The binder covers one face of a helix, a neighbouring strand and loops near the N-terminus of its target, a glutamate ligase domain-containing protein from Actinomycetota. All structures and outcomes here are computed predictions, and none comes from an assay.

Target sequence: MPGRFERVIPPEEFGFEVIVDYAHTDAGLEVVLEVAREVAGRSGGRVICVYGAAGERDRAKRPLMGRVAARLADLGVITTDDAYGEDPAKIAREVAAGAGGHEVVLDRREAIGRALAAARPGDVVVVAGKGHERVQHLPEGDVPFHDASVVRELLAERNGTRKGG

Starting binder, a nanobody: QVQLVESGGGLVQAGGSLRLSCAASGSISDVISMGWYRQAPGKQREVVATSFGPFGTYYADSVKGRFTISRDNDKNTVDLQMNNLKPEDTADYYCRAIAASADPSYVRYWGQGTQVTVSS

A model of the two together, with the target as the first chain:
Amino acid sequence: MPGRFERVIPPEEFGFEVIVDYAHTDAGLEVVLEVAREVAGRSGGRVICVYGAAGERDRAKRPLMGRVAARLADLGVITTDDAYGEDPAKIAREVAAGAGGHEVVLDRREAIGRALAAARPGDVVVVAGKGHERVQHLPEGDVPFHDASVVRELLAERNGTRKGG
Amino acid sequence: QVQLVESGGGLVQAGGSLRLSCAASGSISDVISMGWYRQAPGKQREVVATSFGPFGTYYADSVKGRFTISRDNDKNTVDLQMNNLKPEDTADYYCRAIAASADPSYVRYWGQGTQVTVSS
């Protein structure tokens, strides 16, 4: 299912799983991370979560999302979802208030890269919030952004199939 | 409204076998996980085995090699074959399904449970 617990990379190619999901509430993130923990449990792996909150809505859910991720992920990277007209750094601070030490990396591509670099065989990386959306809504305007494509691009670059332009 | 219904529990002597079955009373689409959990008296509910479709299966260490989970997509059921049962397997066994909802969210479905008692 595109953007709903979607496996992004072929099984066995990297030894870890990368999952893209739409979860953008504390309740949704809790379910996704619970399933991810059981998947990781097949081989004693960790759960690594890349997540954030949308701008211009539901501020109360921001620290709750942080709390869920801190409880259920072994590593977390807080990043920008769709900020719209709101300051991404402010949104990230409000999420981090619930997370208790999860790293903040505002650039979403960089955040995904950080999580992939930390992944070990058996781990499950969850990239949450955007699902199969192809646009990131930022204060400076919309930019093309598709989580699954970014994961595949970053993993291809890491394997040294291409470097630079 | 969907309900999960477990069956196959009962009393069995140590070393014996039971097969638990779980069926949904209605249609569940976009299921990401179906599995079995158990709760012994005075203990917290724990995962026994889970099927994640393309991600394979998970087994708790205490049941590996003895229990086998299987899913029948045509019948929308999940079964747990329990072999070489031990007294410590005594518990209420619960079926759980997790399915995508219409919005970007998930729904947990739990069964009512079926009792398994393993006597020495």
């Amino acid at each position: 299912m595109p953007g709903r617990f979607e496996r992004v990379i072929p099984p066995e190619e990297f030894g870890f799983e990368v999952i893209v999901d739409y979860a953008h509430t504390d309740a949704g993130l809790e379910v996704v991370l619970e399933v991810a923990r059981e998947v990781a449990g097949r081989s004693g792996g960790r759960v690594i979560c890349v997540y954030g909150a949308a701008g211009e809505r539901d501020r109360a859910k921001r620290p709750l999302m942080g709390r869920v991720a801190a409880r259920l992920a072994d590593l977390g990277v807080i990043t920008t979802d769709d900020a719209y007209g709101e300051d991404p750094a402010k949104i990230a601070r409000e999420v981090a208030a619930g997370a208790g030490g999860h790293e903040v990396v505002l650039d979403r591509r960089e955040a995904i890269g950080r999580a992939l670099a930390a992944a070990r065989p058996g781990d499950v990386v969850v990239v949450a919030g955007k699902g199969h959306e192809r646009v990131q809504h930022l204060p400076e305007g919309d930019v093309p952004f598709h989580d699954a494509s970014v994961v595949r691009e970053l993993l291809a670059e890491r394997n040294g199939t291409r470097k630079g332009g | 409204q969907v309900q999960l219904v477990e069956s196959g529990g009962g009393l069995v002597q140590a070393g014996g076998s039971l097969r638990l079955s779980c069926a949904a009373s209605g249609s569940i689409s976009d299921v990401i996980s179906m599995g079995w959990y158990r709760q012994a008296p005075g203990k917290q509910r724990e995962v026994v085995a889970t099927s994640f479709g393309p991600f394979g299966t998970y087994y708790a260490d205490s049941v590996k090699g003895r229990f086998t989970i299987s899913r029948d997509n045509d019948k929308n059921t999940v079964d747990l074959q329990m072999n070489n049962l031990k007294p410590e397997d005594t518990a209420d066994y619960y079926c759980r399904a997790i399915a995508a909802s219409a919005d970007p969210s998930y729904v947990r479905y739990w069964g009512q449970g079926t009792q398994v008692t393993v006597s020495s």

Numbering runs sequentially along each chain, with no antibody scheme. The binder's CDR2 lies near target Arg7, Val39 and Arg42, while CDR3 runs past target Arg4, Asp21 and Val31. Each round makes substitutions in the running best, initially this nanobody.

Round 1. The binder with Phe55Glu/Tyr58Arg/Ser101Thr/Pro104Arg is a weaker predicted hit than the running best. Binder Phe55 rests against target Phe5, Arg7, Glu17, Ile19 and Val39, whereas glutamate only grazes Arg7. The new Arg58 and Arg104 form salt bridges to target Glu17 and Glu133 respectively, but the former also nears the positive target Arg7 and Arg42. Lost packing and repulsion may outweigh the new pairs, though no substitution is isolated.

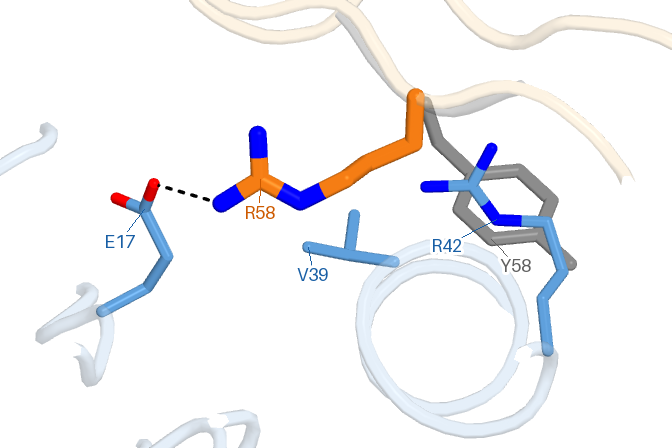
Tyr58Arg near target Glu17, Val39 and Arg42, with the old binder laid onto the new pose, the old side chain gray, the new one orange and target residues blue. Dashes in these pictures mark polar contacts in a single prediction; the text goes by what most predictions agree on, which may be fewer bonds.

Round 2. Owing to Ser105Glu, the complex is predicted to strengthen. In CDR3, the serine only brushes target Arg4. Glutamate reaches along target Tyr22, Ala23, His24, Thr25 and Gly28, hydrogen-bonding to His24, its backbone and Thr25. This loop's donors probably suit a carboxylate well enough to offset binder Pro104 leaving target Tyr22 and His24. The variant becomes the running best.

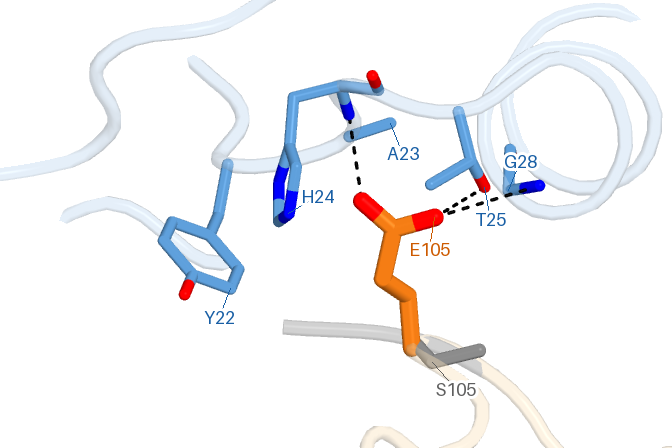
Ser105Glu beside target Tyr22, Ala23, His24, Thr25 and Gly28.

Round 3. For mutant Phe55Tyr, computed target binding is diminished. The CDR2 tyrosine hydrogen-bonds to the backbone of target Phe5 and Arg7 and retains most of the ring's packing, but loses target Val39. Elsewhere, binder Glu105 and Tyr106 give up hydrogen bonds to target His24 and Asp21 respectively. In this background, accommodating the hydroxyl may disturb the wider fit.

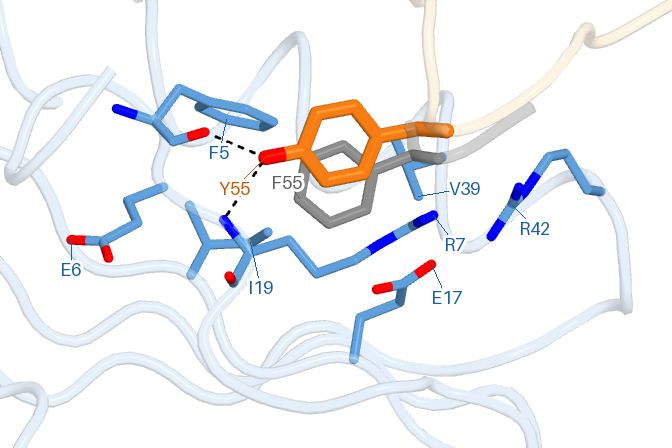
Phe55Tyr among target Phe5, Arg7, Glu17, Ile19, Val39 and Arg42.

Round 4. The Asp30Ser variant is expected to associate with the target about as readily as the running best. Either side chain at this CDR1 position touches target Met1, which suggests that the charge matters little. The binder retains Asp30.

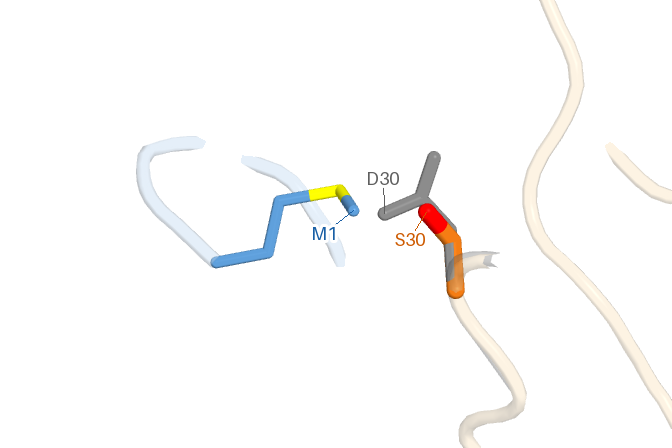
Asp30Ser next to target Met1.

Round 5. Binding is modelled for Phe55Arg, which hurts it severely. Arginine hydrogen-bonds to the backbone of target Arg4 and Phe5, but abandons the ring's contacts with target Glu17, Ile19, Val39 and Arg42. A flexible cation seems a poor match for a partly hydrophobic patch flanked by arginines.

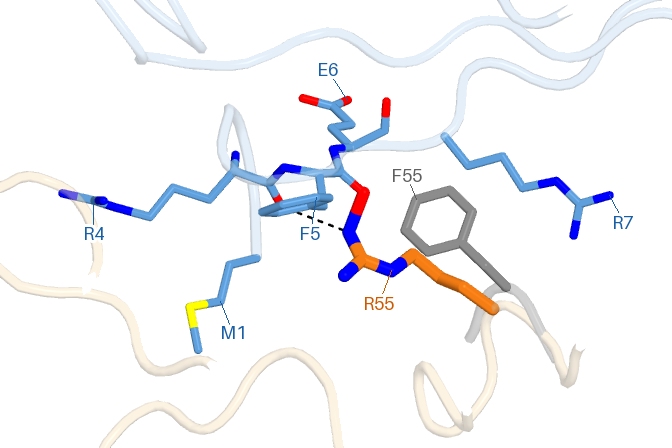
Phe55Arg near target Arg4, Phe5 and Arg7, with the old binder laid onto the new pose.

Round 6. The binder with Phe52Arg is a far weaker predicted hit than the running best. Like the phenylalanine, this CDR2 arginine lies against target Val35, Glu38 and Val39, but it brings positive charge close to target Arg42. Repulsion and the cost of burying a charge against valines are plausible causes.

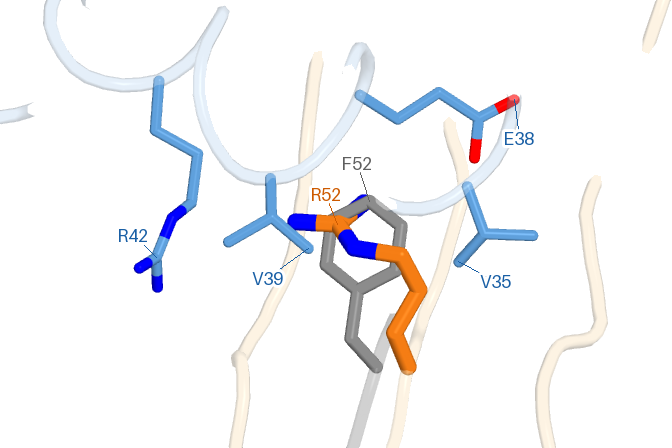
Phe52Arg facing target Val35, Glu38, Val39 and Arg42.

Round 7. With Tyr58Trp, the modelled complex weakens. The CDR2 tyrosine covers target Gly41 and Arg42, while tryptophan keeps only Arg42. The larger ring may be unable to settle as closely over the helix at the glycine.

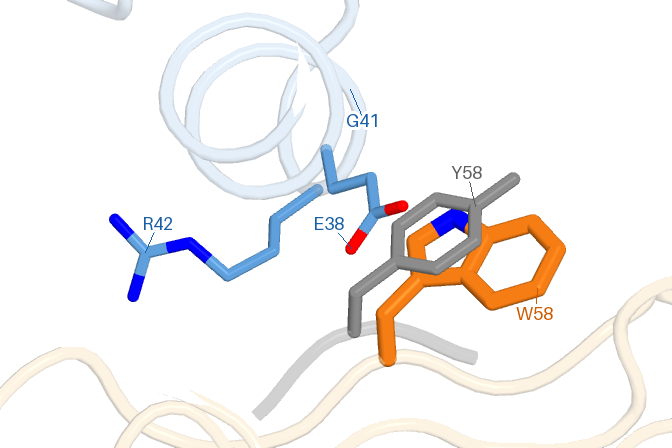
Tyr58Trp beside target Glu38, Gly41 and Arg42.

Round 8. For mutant Phe55Tyr/Ser101Asp/Glu105Asp/Tyr106Trp, predicted target binding is greatly diminished. Binder Tyr55 holds only target Arg7, and position 101 loses its backbone hydrogen bond to target Arg4. The shorter Asp105 merely skims target His24 and Thr25. Binder Trp106 still hydrogen-bonds to target Asp21, but trades packing against Asp21 and Val32 for Arg4 and Phe5. Both CDR2 and CDR3 lose contacts, and the blame cannot be assigned to one substitution.

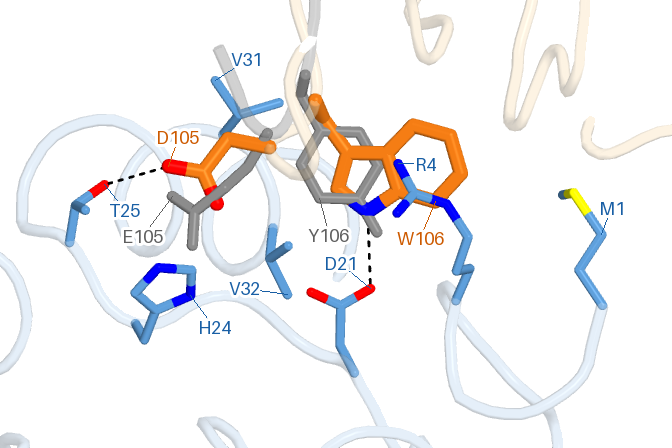
Tyr106Trp and Glu105Asp with target Arg4, Asp21, His24, Thr25, Val31 and Val32.

Round 9. The Glu105Ile variant is expected to associate less readily than the running best. Isoleucine still touches target Ala23 and Gly28 and gains a backbone hydrogen bond to target Arg4, but its side chain cannot replace the bonds to target His24 and Thr25. This supports the view that glutamate contributes through polarity as well as bulk.

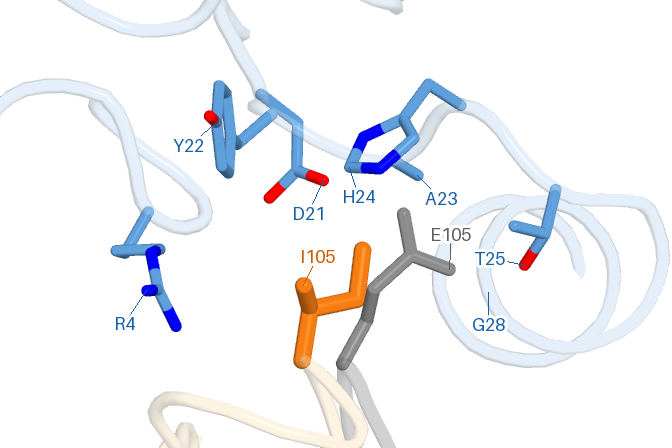
Glu105Ile near target Arg4, Ala23, His24, Thr25 and Gly28.

Round 10. Binding is computed for Phe55Asp/Thr57Ile/Arg96Ile/Ser101Gln, which hurts it badly. Binder Asp55 exchanges the ring's broad packing for a salt bridge to target Arg7. Position 96 loses its salt bridge to target Glu38, neither new isoleucine finds a lasting contact, and binder Gln101 preserves the backbone bond to target Arg4. Removing the ring is a likely contributor, although the effects are not separated.

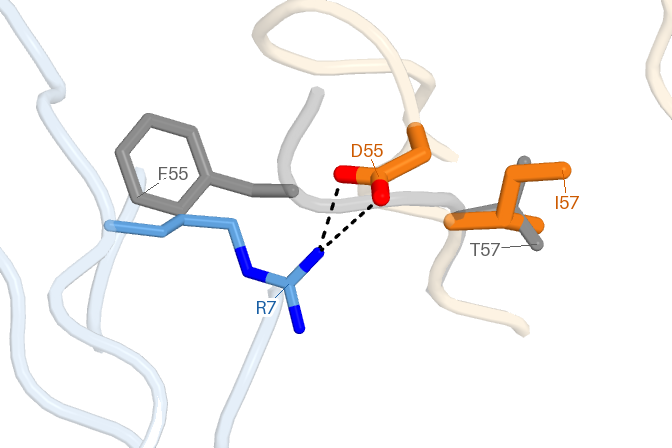
Phe55Asp and Thr57Ile with target Arg7, the old binder laid onto the new pose.

Round 11. The binder with Phe52Ile/Pro54Gly/Phe55Tyr/Arg108Ser is a stronger predicted hit than the running best. Binder Ile52 keeps the contacts with target Val35, Glu38 and Val39, and binder Gly54 makes a backbone hydrogen bond to target Arg7, which the proline only grazes in the running best. Binder Tyr55 retains all the phenylalanine's contacts, including target Val39. Position 108 gives up its salt bridge to target Glu34. Target Glu38 loses its polar links to binder Tyr37 and Arg96 and instead rests against binder Thr50 and Tyr58.

Since Phe55Tyr alone fares worse, a smaller neighbour and a more flexible backbone may help seat the tyrosine, but the gain belongs to the set. All four substitutions join Ser105Glu in the running best.

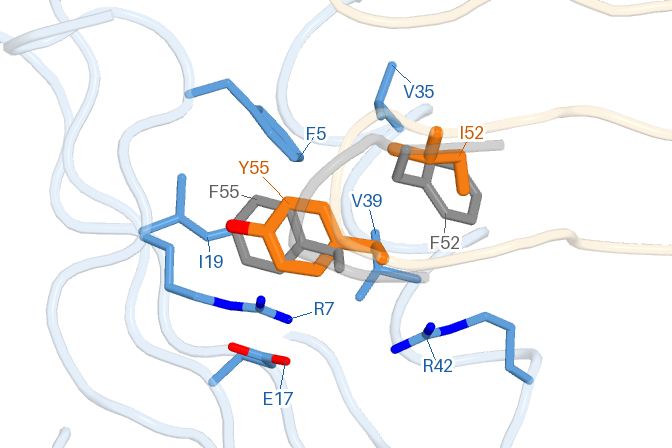
Phe55Tyr and Phe52Ile with target Phe5, Arg7, Glu17, Ile19, Val35, Val39 and Arg42.

Round 12. With Pro104Gly, the complex is predicted to hold about as before. This CDR3 proline has no stable target contact in the running best, and glycine only brushes target Arg4 and Tyr22. Gains and losses elsewhere appear to cancel, and the proline stays.

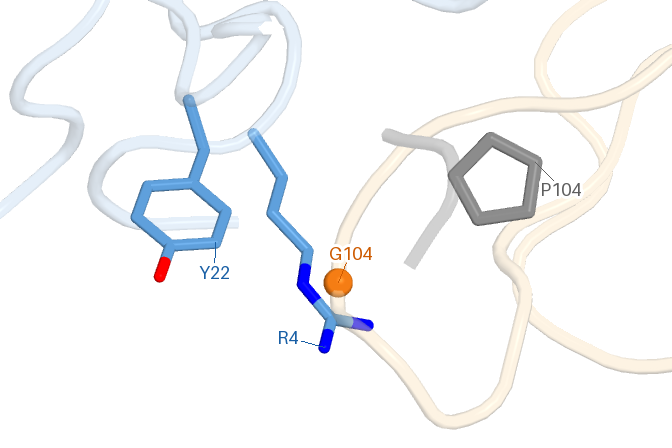
Pro104Gly near target Arg4 and Tyr22, with the old binder laid onto the new pose.

Round 13. For mutant Ile32Gly/Ile52Phe/Ser101Asn/Glu105Thr, computed target binding is sharply diminished. The replaced residues contact target Phe5, the helix, Arg4 and the loop around His24, respectively. The variant cannot be placed reliably on the target, so there are no new contacts to explain the result.

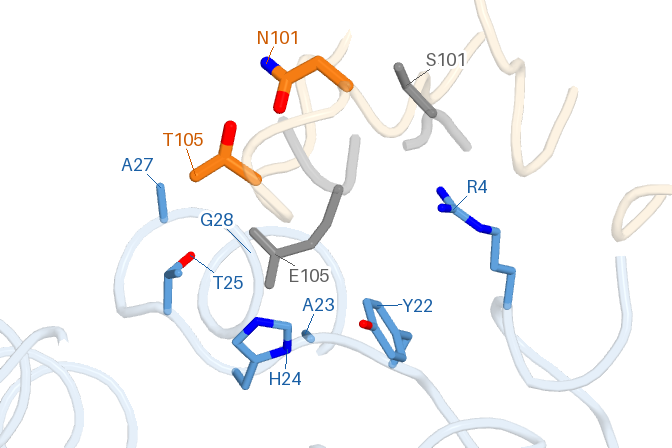
Glu105Thr and Ser101Asn with target Arg4, Tyr22, Ala23, His24, Thr25 and Gly28.

Round 14. The Ile32Leu variant is expected to associate about as readily as the running best. In CDR1, leucine keeps the contact with target Phe5 and adds target Val35, while binder Ala100 slips off target Arg4. Either aliphatic shape seems acceptable, and the isoleucine stays.

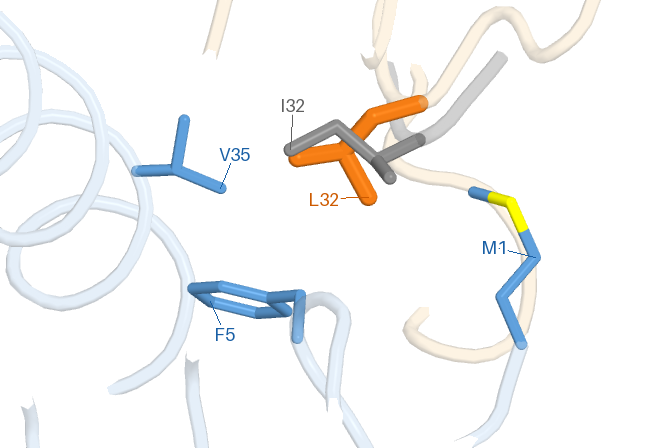
Ile32Leu beside target Met1, Phe5 and Val35.

Round 15. Binding is modelled for Thr57Tyr, which neither helps nor hurts appreciably. Both residues at this CDR2 position make only glancing contact with target Arg42, so the ring apparently finds little to cover. The threonine is retained.

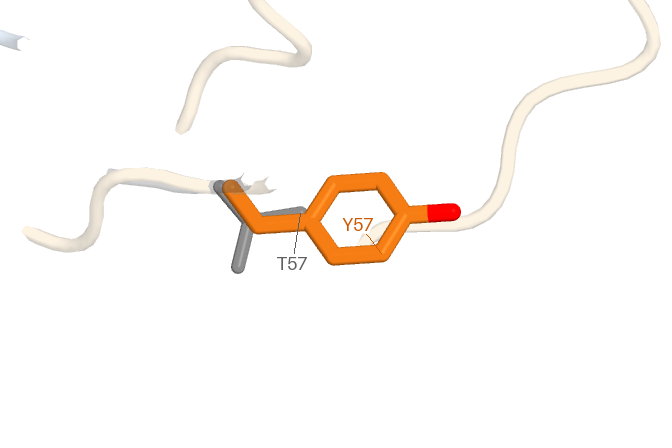
Thr57Tyr, with no target residue close enough to be drawn.

Round 16. The binder with Ala100Val is a predicted hit comparable to the running best. In CDR3, alanine and valine both lie against target Met1 and Arg4. The extra bulk reaches no new partner and is not carried forward.

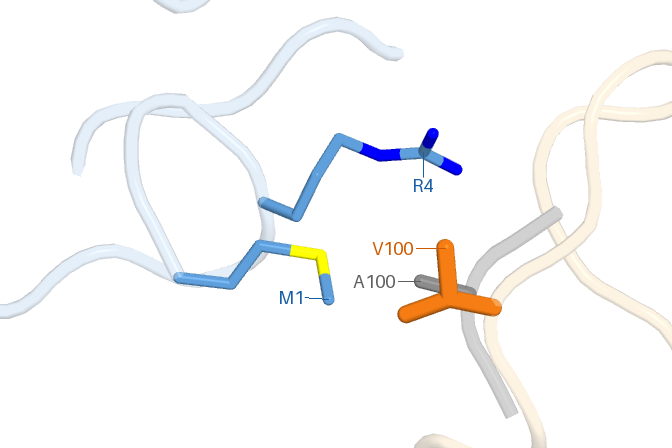
Ala100Val against target Met1 and Arg4.

The overall best is the round 11 design, which carries Phe52Ile/Pro54Gly/Phe55Tyr/Ser105Glu/Arg108Ser. It is predicted to bind far better than the starting nanobody, and its interface is modelled with confidence.

Final sequence: QVQLVESGGGLVQAGGSLRLSCAASGSISDVISMGWYRQAPGKQREVVATSIGGYGTYYADSVKGRFTISRDNDKNTVDLQMNNLKPEDTADYYCRAIAASADPEYVSYWGQGTQVTVSS

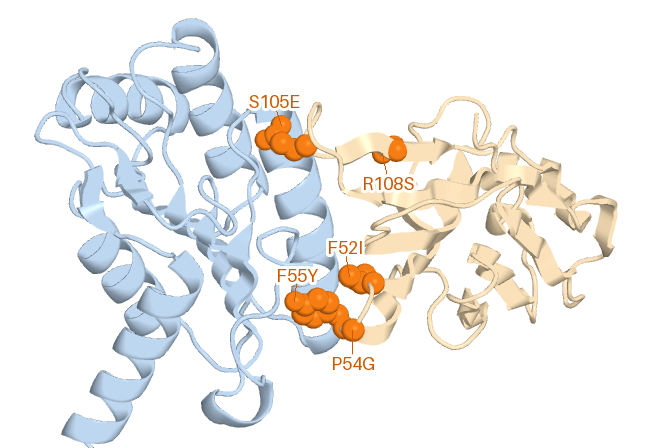
The whole final complex, with the target pale blue, the binder pale orange and side chains that differ from the start as orange spheres.

The predictions favor a binder that combines a polar anchor in CDR3 with uncharged packing in CDR2. Glutamate at binder position 105 is the only gain traced to a single substitution, and it appears to supply both the reach and the hydrogen-bond acceptors for target His24 and Thr25. Beside it, binder Tyr106 hydrogen-bonds to target Asp21 and covers target Val31 and Val32, although it is never varied alone.

In CDR2, the predictions favor a hydrophobic residue at 52 against target Val35 and Val39, an aromatic ring at 55 spanning target Phe5, Ile19 and Val39, and tyrosine over tryptophan at 58. Tyrosine at 55 is favored only in the company of binder Ile52, Gly54 and Ser108. Binder positions 30, 32, 57, 100 and 104 tolerate the single substitutions tried, without benefit.

The choices to avoid are arginine at 52 or 55 and isoleucine at 105. Acids at 55 and shorter polar residues at 105 also look unfavorable, though they appear only in combinations. Salt bridges alone are a poor guide on this surface: designs that add them while losing the aromatic packing have weaker predicted binding, and the best design does without its original ones.